Target, toxin CcdB: MRHLDVCINPDAAGSPDHPVPYLLVVQGDHVEVATSRVVIPLARLHPGSPVARELTPVVEVAGERLVVMSPLIAGIPVRDIGPAVASLTERHSEIRRAIDVLTGDF

Starting nanobody, numbered sequentially: QVQLVESGGGLVQPGGSLRLSCAASGFTFSSHGMTWVRQAPGKGPEWIAVIYGNKPFPRTDSTKGRFTISRDNAKNTLYLQMTSLKPEDTALYYCAKNKALFGRPDYRGPGTQVTVSS

Computed backbone of the complex, before any changes:
């Protein structure tokens, strides 16, 4: 799996209405950690979803609008990340901006 | 040893409210996602809500906004606030521990019975 791959959340497997269908890989391809990846969960957008413009941007995967839940960024074992089904490389600057906001932009 | 113990179930009339609790021990509670699951007689298990960190994700199609998952990491306790209860909410309710912040559940408690009946 590579930087900005959209991977299946195994917790959502078999549940097509699960609120968090995907994990977005945000770990750089040059980071030499074989057993884990840094990810951000992608949550389904619904009425009343909390969205903060730059911190939690809205993206589209396979026609579905999803919130990048940046405050839930975490390193997790590779075996707990499902297969890649899409990529958000076209949204790179928005994702990078969300991480910059999360980590304190001086 | 991981331990999850649910409480707060019982008999309640339609339209009533219940607050379920799940006392957790034997693992670092704050480092794990937690899930409420229910199982009605003759049906398979149905997830109701998951909480990742302090961000709740209720299942909106089956609960229609009536159920709220929360946690208190200082008390190692998971909660499910249930309102506007209906007979179809009758089930055994149990909490489950995810392997990590995300990932599949790897342990569940024995559950607490909720019965909604006139």

All structures and binding effects here are computed rather than measured, and may be mistaken.

## Step 1: Position 98

Q: What does changing the binder's asparagine 98 to isoleucine, in CDR3, do?

A: The predicted effect is negative, so the starting design remains the template, the best design so far. Asn98 hydrogen-bonds to target Asp11, which isoleucine's hydrocarbon side chain cannot do. That may be why the variant has no reliable pose.

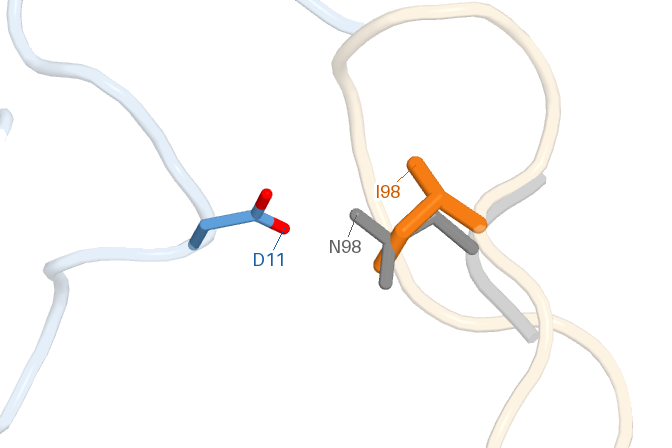
Asparagine 98 (gray) to isoleucine (orange), beside target Asp11 (blue). These views use one predicted model apiece and draw its polar contacts as dashes; the text follows the consensus of the predictions, so the two can differ.

## Step 2: Position 99

Q: How does lysine 99 to arginine, in CDR3, fare?

A: Computed binding goes up, and this variant becomes the template. Both side chains lie near the like-charged target Arg79, but arginine also packs against Arg79 and Asp80 and forms a salt bridge with Asp80. Its broad guanidinium group probably reaches the acid more easily.

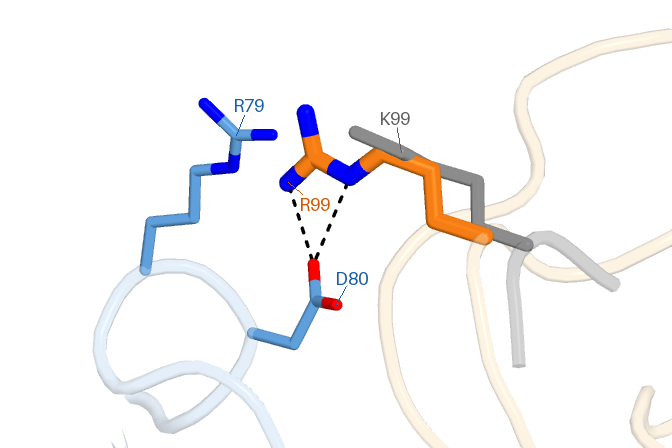
Lysine 99 to arginine, with target Arg79 and Asp80.

## Step 3: Positions 101, 103 and 104

Q: What if CDR3 takes leucine 101 to glycine, glycine 103 to alanine and arginine 104 to threonine?

A: Computed binding goes down sharply, and the template stays. The original residues only graze the target, Leu101 at Leu72 and Ala74, the others around Pro10 and Asp80. The variant cannot be placed confidently. An altered loop shape is plausible, but no single substitution can be blamed.

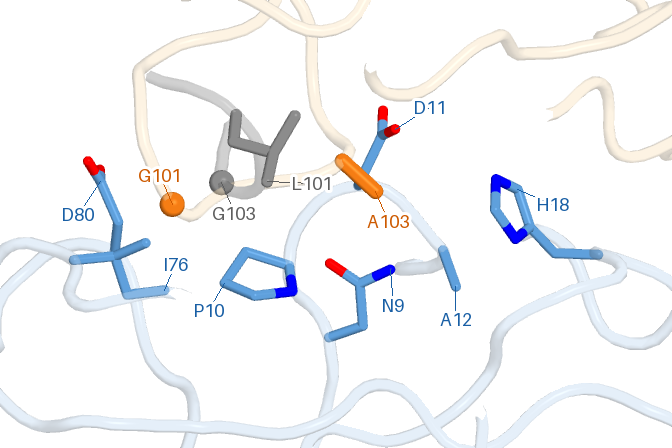
Leucine 101 to glycine and glycine 103 to alanine, overlaid on the template's pose near target Asp11, Ile76 and Asp80.

## Step 4: Positions 52 and 59

Q: What follows from tyrosine 52 to proline with arginine 59 to lysine, both in CDR2?

A: The pair is expected to reduce affinity greatly and is dropped. Tyr52 hydrogen-bonds to target Asn9 and Asp11 and rests against Val20, while the binder's Arg59 pairs with target Asp17. No dependable pose emerges. Lysine keeps the charge, so losing tyrosine's ring and hydroxyl is the likelier, though unproven, cause.

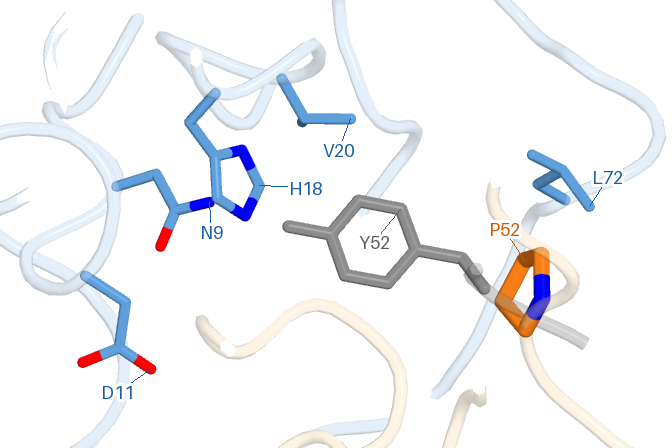
Tyrosine 52 to proline, with target Asn9, Asp11 and Val20.

## Step 5: Positions 52, 55 and 103

Q: How about tyrosine 52 to arginine and lysine 55 to isoleucine in CDR2, plus glycine 103 to glutamate in CDR3?

A: The predicted effect is strongly negative, and none is kept. Tyr52's hydrogen bonds and Lys55's packing against target Met69 and Leu72 are both at stake, and glutamate might repel target Asp11. Without a trustworthy pose, these explanations stay open.

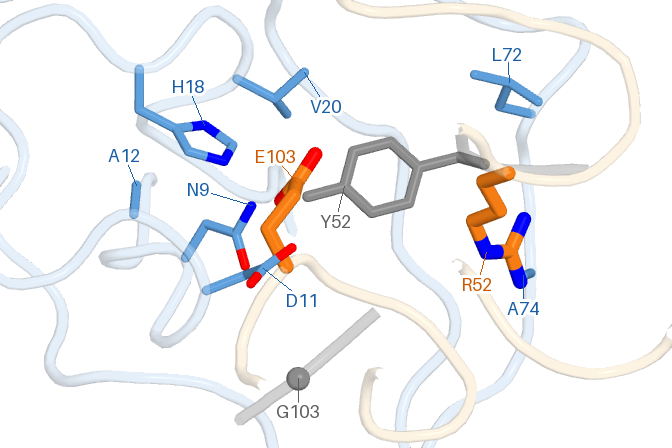
Tyrosine 52 to arginine and glycine 103 to glutamate, overlaid on the template's pose near target Asn9, Asp11 and Val20.

## Step 6: Positions 57, 98 and 101

Q: What comes of phenylalanine 57 to tryptophan in CDR2, with asparagine 98 to glutamate and leucine 101 to proline in CDR3?

A: Computed binding goes far down, leaving the template unchanged. Phe57 nestles against target Pro19, Val20 and Leu72, Asn98 bonds to target Asp11, and Leu101 makes only light contact. Added bulk, added charge or a stiffened backbone could each explain why no convincing complex appears.

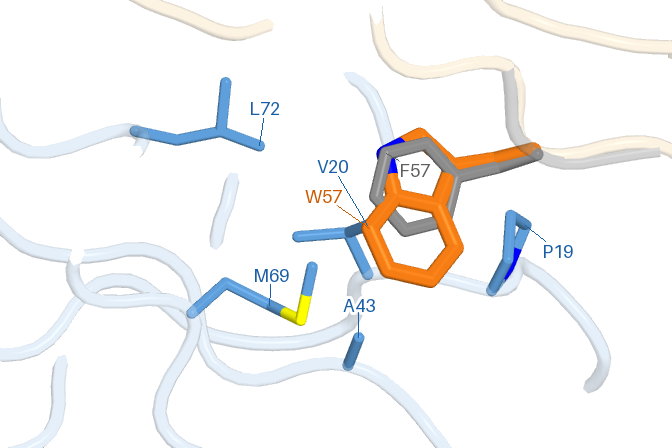
Phenylalanine 57 to tryptophan, overlaid on the template's pose near target Pro19, Val20 and Leu72.

## Step 7: Position 98

Q: What does asparagine 98 to glutamate do alone?

A: It is expected to reduce affinity greatly and is rejected. An acid replaces the amide that bonds to target Asp11, and the pose becomes uncertain, probably through charge repulsion. This substitution could suffice to explain step 6, though that does not clear the other two.

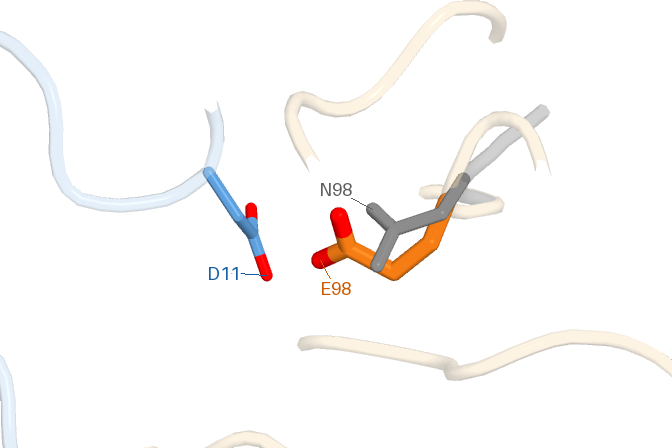
Asparagine 98 to glutamate, overlaid on the template's pose beside target Asp11.

## Step 8: Position 32

Q: What is the effect of histidine 32 to tyrosine, in CDR1?

A: Computed binding is about level, so the template keeps histidine. Neither residue touches the target steadily. Elsewhere, the binder's Tyr52 trades a hydrogen bond to target Asn9 for one to His18, and its Arg99 loses packing against target Arg79 and Asp80.

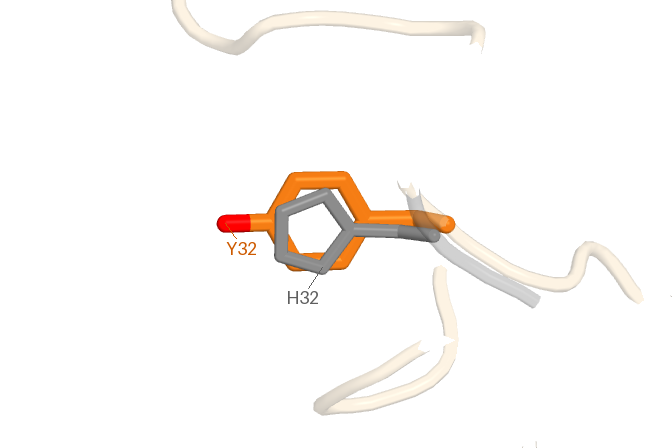
Histidine 32 to tyrosine, with no target residue close enough to draw.

## Step 9: Position 103

Q: How does CDR3 respond to glycine 103 to isoleucine?

A: The predicted effect is strongly negative, and glycine stays. Gly103 skims target Asn9, Pro10, Asp11 and Asp80, whereas the variant finds no reliable placement. A branched side chain probably crowds this spot or prevents a backbone shape that glycine allows.

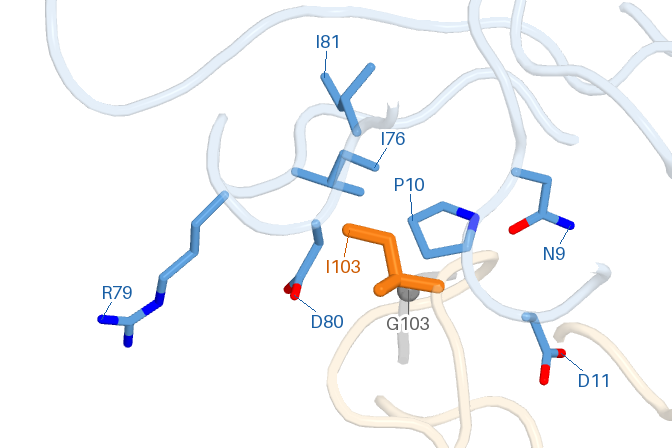
Glycine 103 to isoleucine, overlaid on the template's pose near target Asn9, Pro10, Asp11 and Asp80.

## Step 10: Positions 50 and 99

Q: What happens with valine 50 to tyrosine in CDR2 and arginine 99 to tyrosine in CDR3?

A: Computed binding goes down steeply, so both are discarded. Val50 brushes target Asp11, His18 and Pro19, where a ring may not fit. Tyrosine also cannot replace Arg99's salt bridge to target Asp80. The pose is unresolved, and either change could be responsible.

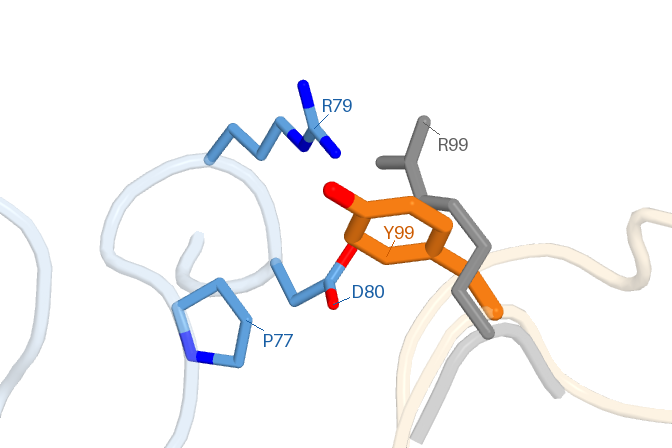
Arginine 99 to tyrosine, overlaid on the template's pose near target Pro77, Arg79 and Asp80.

## Step 11: Positions 50 and 100

Q: What happens with valine 50 to threonine in CDR2 and alanine 100 to glycine in CDR3?

A: The pair is expected to enhance affinity and enters the template. Thr50 keeps light contact with target Asp11 and His18 but not Pro19. Gly100 gives up alanine's faint contact with target Pro77 and Asp80, and the binder's Arg99 stops packing against Asp80. These contacts do not explain the gain.

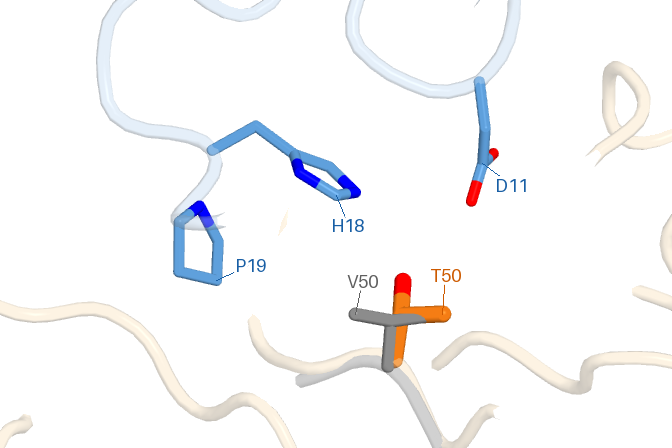
Valine 50 to threonine, with target Asp11, His18 and Pro19.

## Step 12: Positions 52 and 103

Q: How do tyrosine 52 to leucine in CDR2 and glycine 103 to proline in CDR3 fare?

A: Their predicted effect is strongly negative, and the template stands. Leucine cannot supply Tyr52's hydrogen bonds to target Asn9 and Asp11, and proline restricts the backbone where Gly103 passes target Asp11 and Asp80. Either may account for the lack of a credible pose.

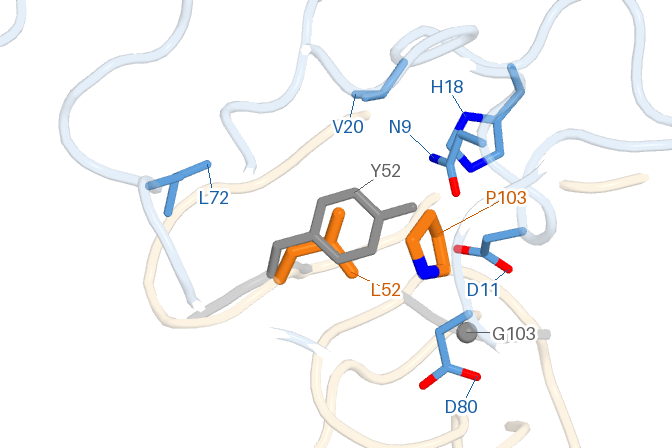
Tyrosine 52 to leucine and glycine 103 to proline, overlaid on the template's pose near target Asn9, Asp11 and Asp80.

## Step 13: Positions 50, 100 and 101

Q: What about threonine 50 to valine in CDR2, with glycine 100 to alanine and leucine 101 to alanine in CDR3?

A: Computed binding goes up, giving a new template. Val50 touches the target as lightly as threonine does. Ala100 now packs against target Ile76, while Ala101 loosens leucine's contact there, and the binder's Phe102 adds packing against target Leu72 and Ala74.

Two substitutions undo step 11, so only Ala101 separates this design from the lower-ranked one of step 2. The smaller side chain may let its neighbors settle closer.

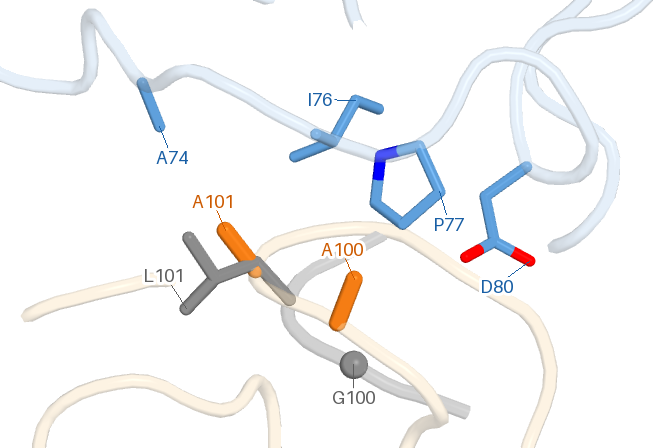
Glycine 100 to alanine and leucine 101 to alanine, with target Ala74 and Ile76.

## Step 14: Position 59

Q: What does arginine 59 to glycine, in CDR2, do?

A: The predicted effect is roughly neutral, and the template retains arginine. The salt bridge to target Asp17 disappears, as do framework Trp47's hydrogen bond to target Ser15 and Phe57's packing against target Ala43. These contacts apparently add little overall.

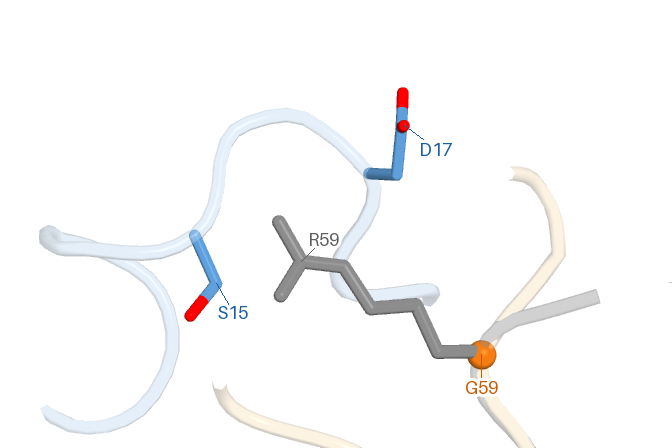
Arginine 59 to glycine, with target Ser15 and Asp17.

## Step 15: Positions 55, 59 and 103

Q: What results from lysine 55 to tyrosine and arginine 59 to aspartate in CDR2, plus glycine 103 to asparagine in CDR3?

A: The set is expected to reduce affinity greatly and is left behind. Tyr55 keeps target Met69 but exchanges Leu72 for Pro50 and Pro71. Asp59 loses the bridge to target Asp17, and Asn103 hydrogen-bonds to target Asp11, which glycine only grazes.

Despite some new packing elsewhere, the binder's Tyr52 loses both hydrogen bonds and its Phe57 leaves target Val20. Asn103 may compete with Tyr52 for Asp11, but its role is not isolated.

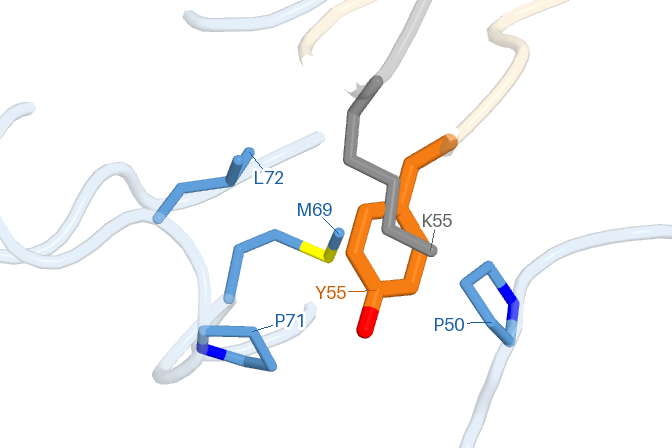
Lysine 55 to tyrosine, with target Pro50, Met69, Pro71 and Leu72.

## Step 16: Positions 53 and 57

Q: How does CDR2 respond to glycine 53 to serine and phenylalanine 57 to proline?

A: Computed binding goes down heavily, and neither is adopted. Gly53 just reaches target Leu72, while Phe57 covers target Pro19, Val20, Ala43 and Leu72. Losing that aromatic cover or distorting the loop could explain the absence of a settled pose.

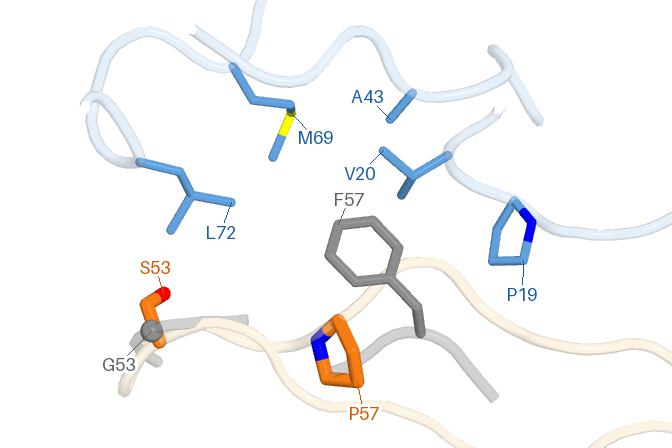
Phenylalanine 57 to proline and glycine 53 to serine, overlaid on the template's pose near target Pro19, Val20 and Leu72.

## Step 17: Positions 54 and 58

Q: What if CDR2 takes asparagine 54 to aspartate and proline 58 to glutamate?

A: The predicted effect is negative, so the template holds. Position 54 still brushes target Leu72, Glu58 lacks proline's slight contact with target Pro19, and the binder's Trp47 loses its bond to target Ser15. These small shifts explain little, though added charge or lost rigidity may matter.

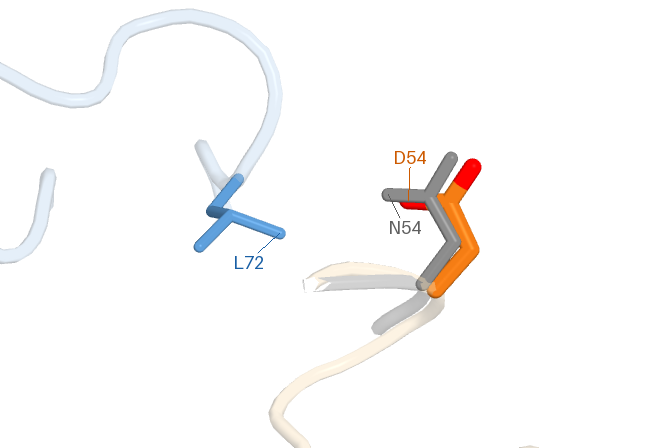
Asparagine 54 to aspartate, beside target Leu72.

## Step 18: Position 102

Q: How does phenylalanine 102 to leucine, in CDR3, fare?

A: It is expected to reduce affinity greatly, and phenylalanine stays. Phe102 lies against target Leu23, Val39, Pro41, Leu72, Ala74 and Ile76, while the variant has no dependable pose. Leucine is also hydrophobic, but probably too small to fill this site as the flat ring does.

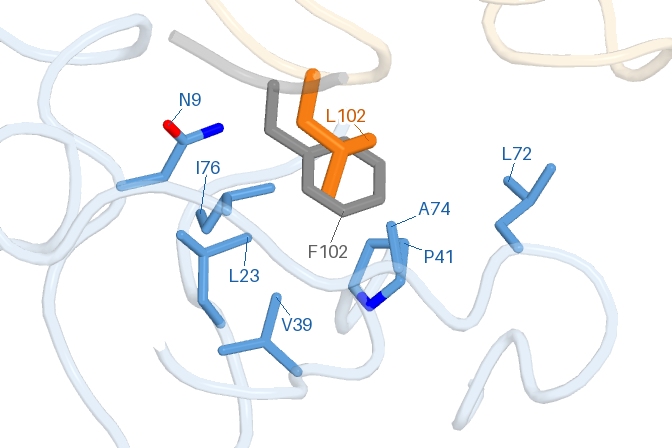
Phenylalanine 102 to leucine, with target Leu23, Val39, Pro41 and Ile76.

## What the predictions favor

The best design comes from step 13, with far better predicted binding than the start. It carries lysine 99 to arginine and leucine 101 to alanine.

Final sequence: QVQLVESGGGLVQPGGSLRLSCAASGFTFSSHGMTWVRQAPGKGPEWIAVIYGNKPFPRTDSTKGRFTISRDNAKNTLYLQMTSLKPEDTALYYCAKNRAAFGRPDYRGPGTQVTVSS

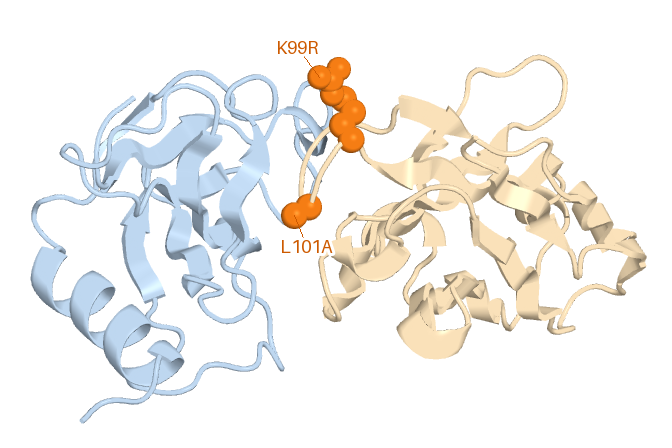
The final complex, with the target pale blue, the binder pale orange and side chains that differ from the start as orange spheres.

The predictions favor a binder with aromatic rings on CcdB's hydrophobic surfaces: Phe102 around target Val39 and Ile76 and, judging from combined substitutions, Phe57 over target Pro19 and Val20. They favor neutral hydrogen-bond donors, Tyr52 and Asn98, facing target Asp11, and Arg99 paired with target Asp80. Small residues suit the binder's positions 100 and 101, and glycine suits 103. Its Trp47 and Lys55 supply further packing, while the Arg59 salt bridge appears dispensable.

The predictions argue against an acidic or hydrophobic residue at binder position 98, bulk at 103 and a smaller side chain at 102. Every variant that replaces Tyr52 or Phe57, or adds a loop proline, also fares far worse, though always alongside other substitutions.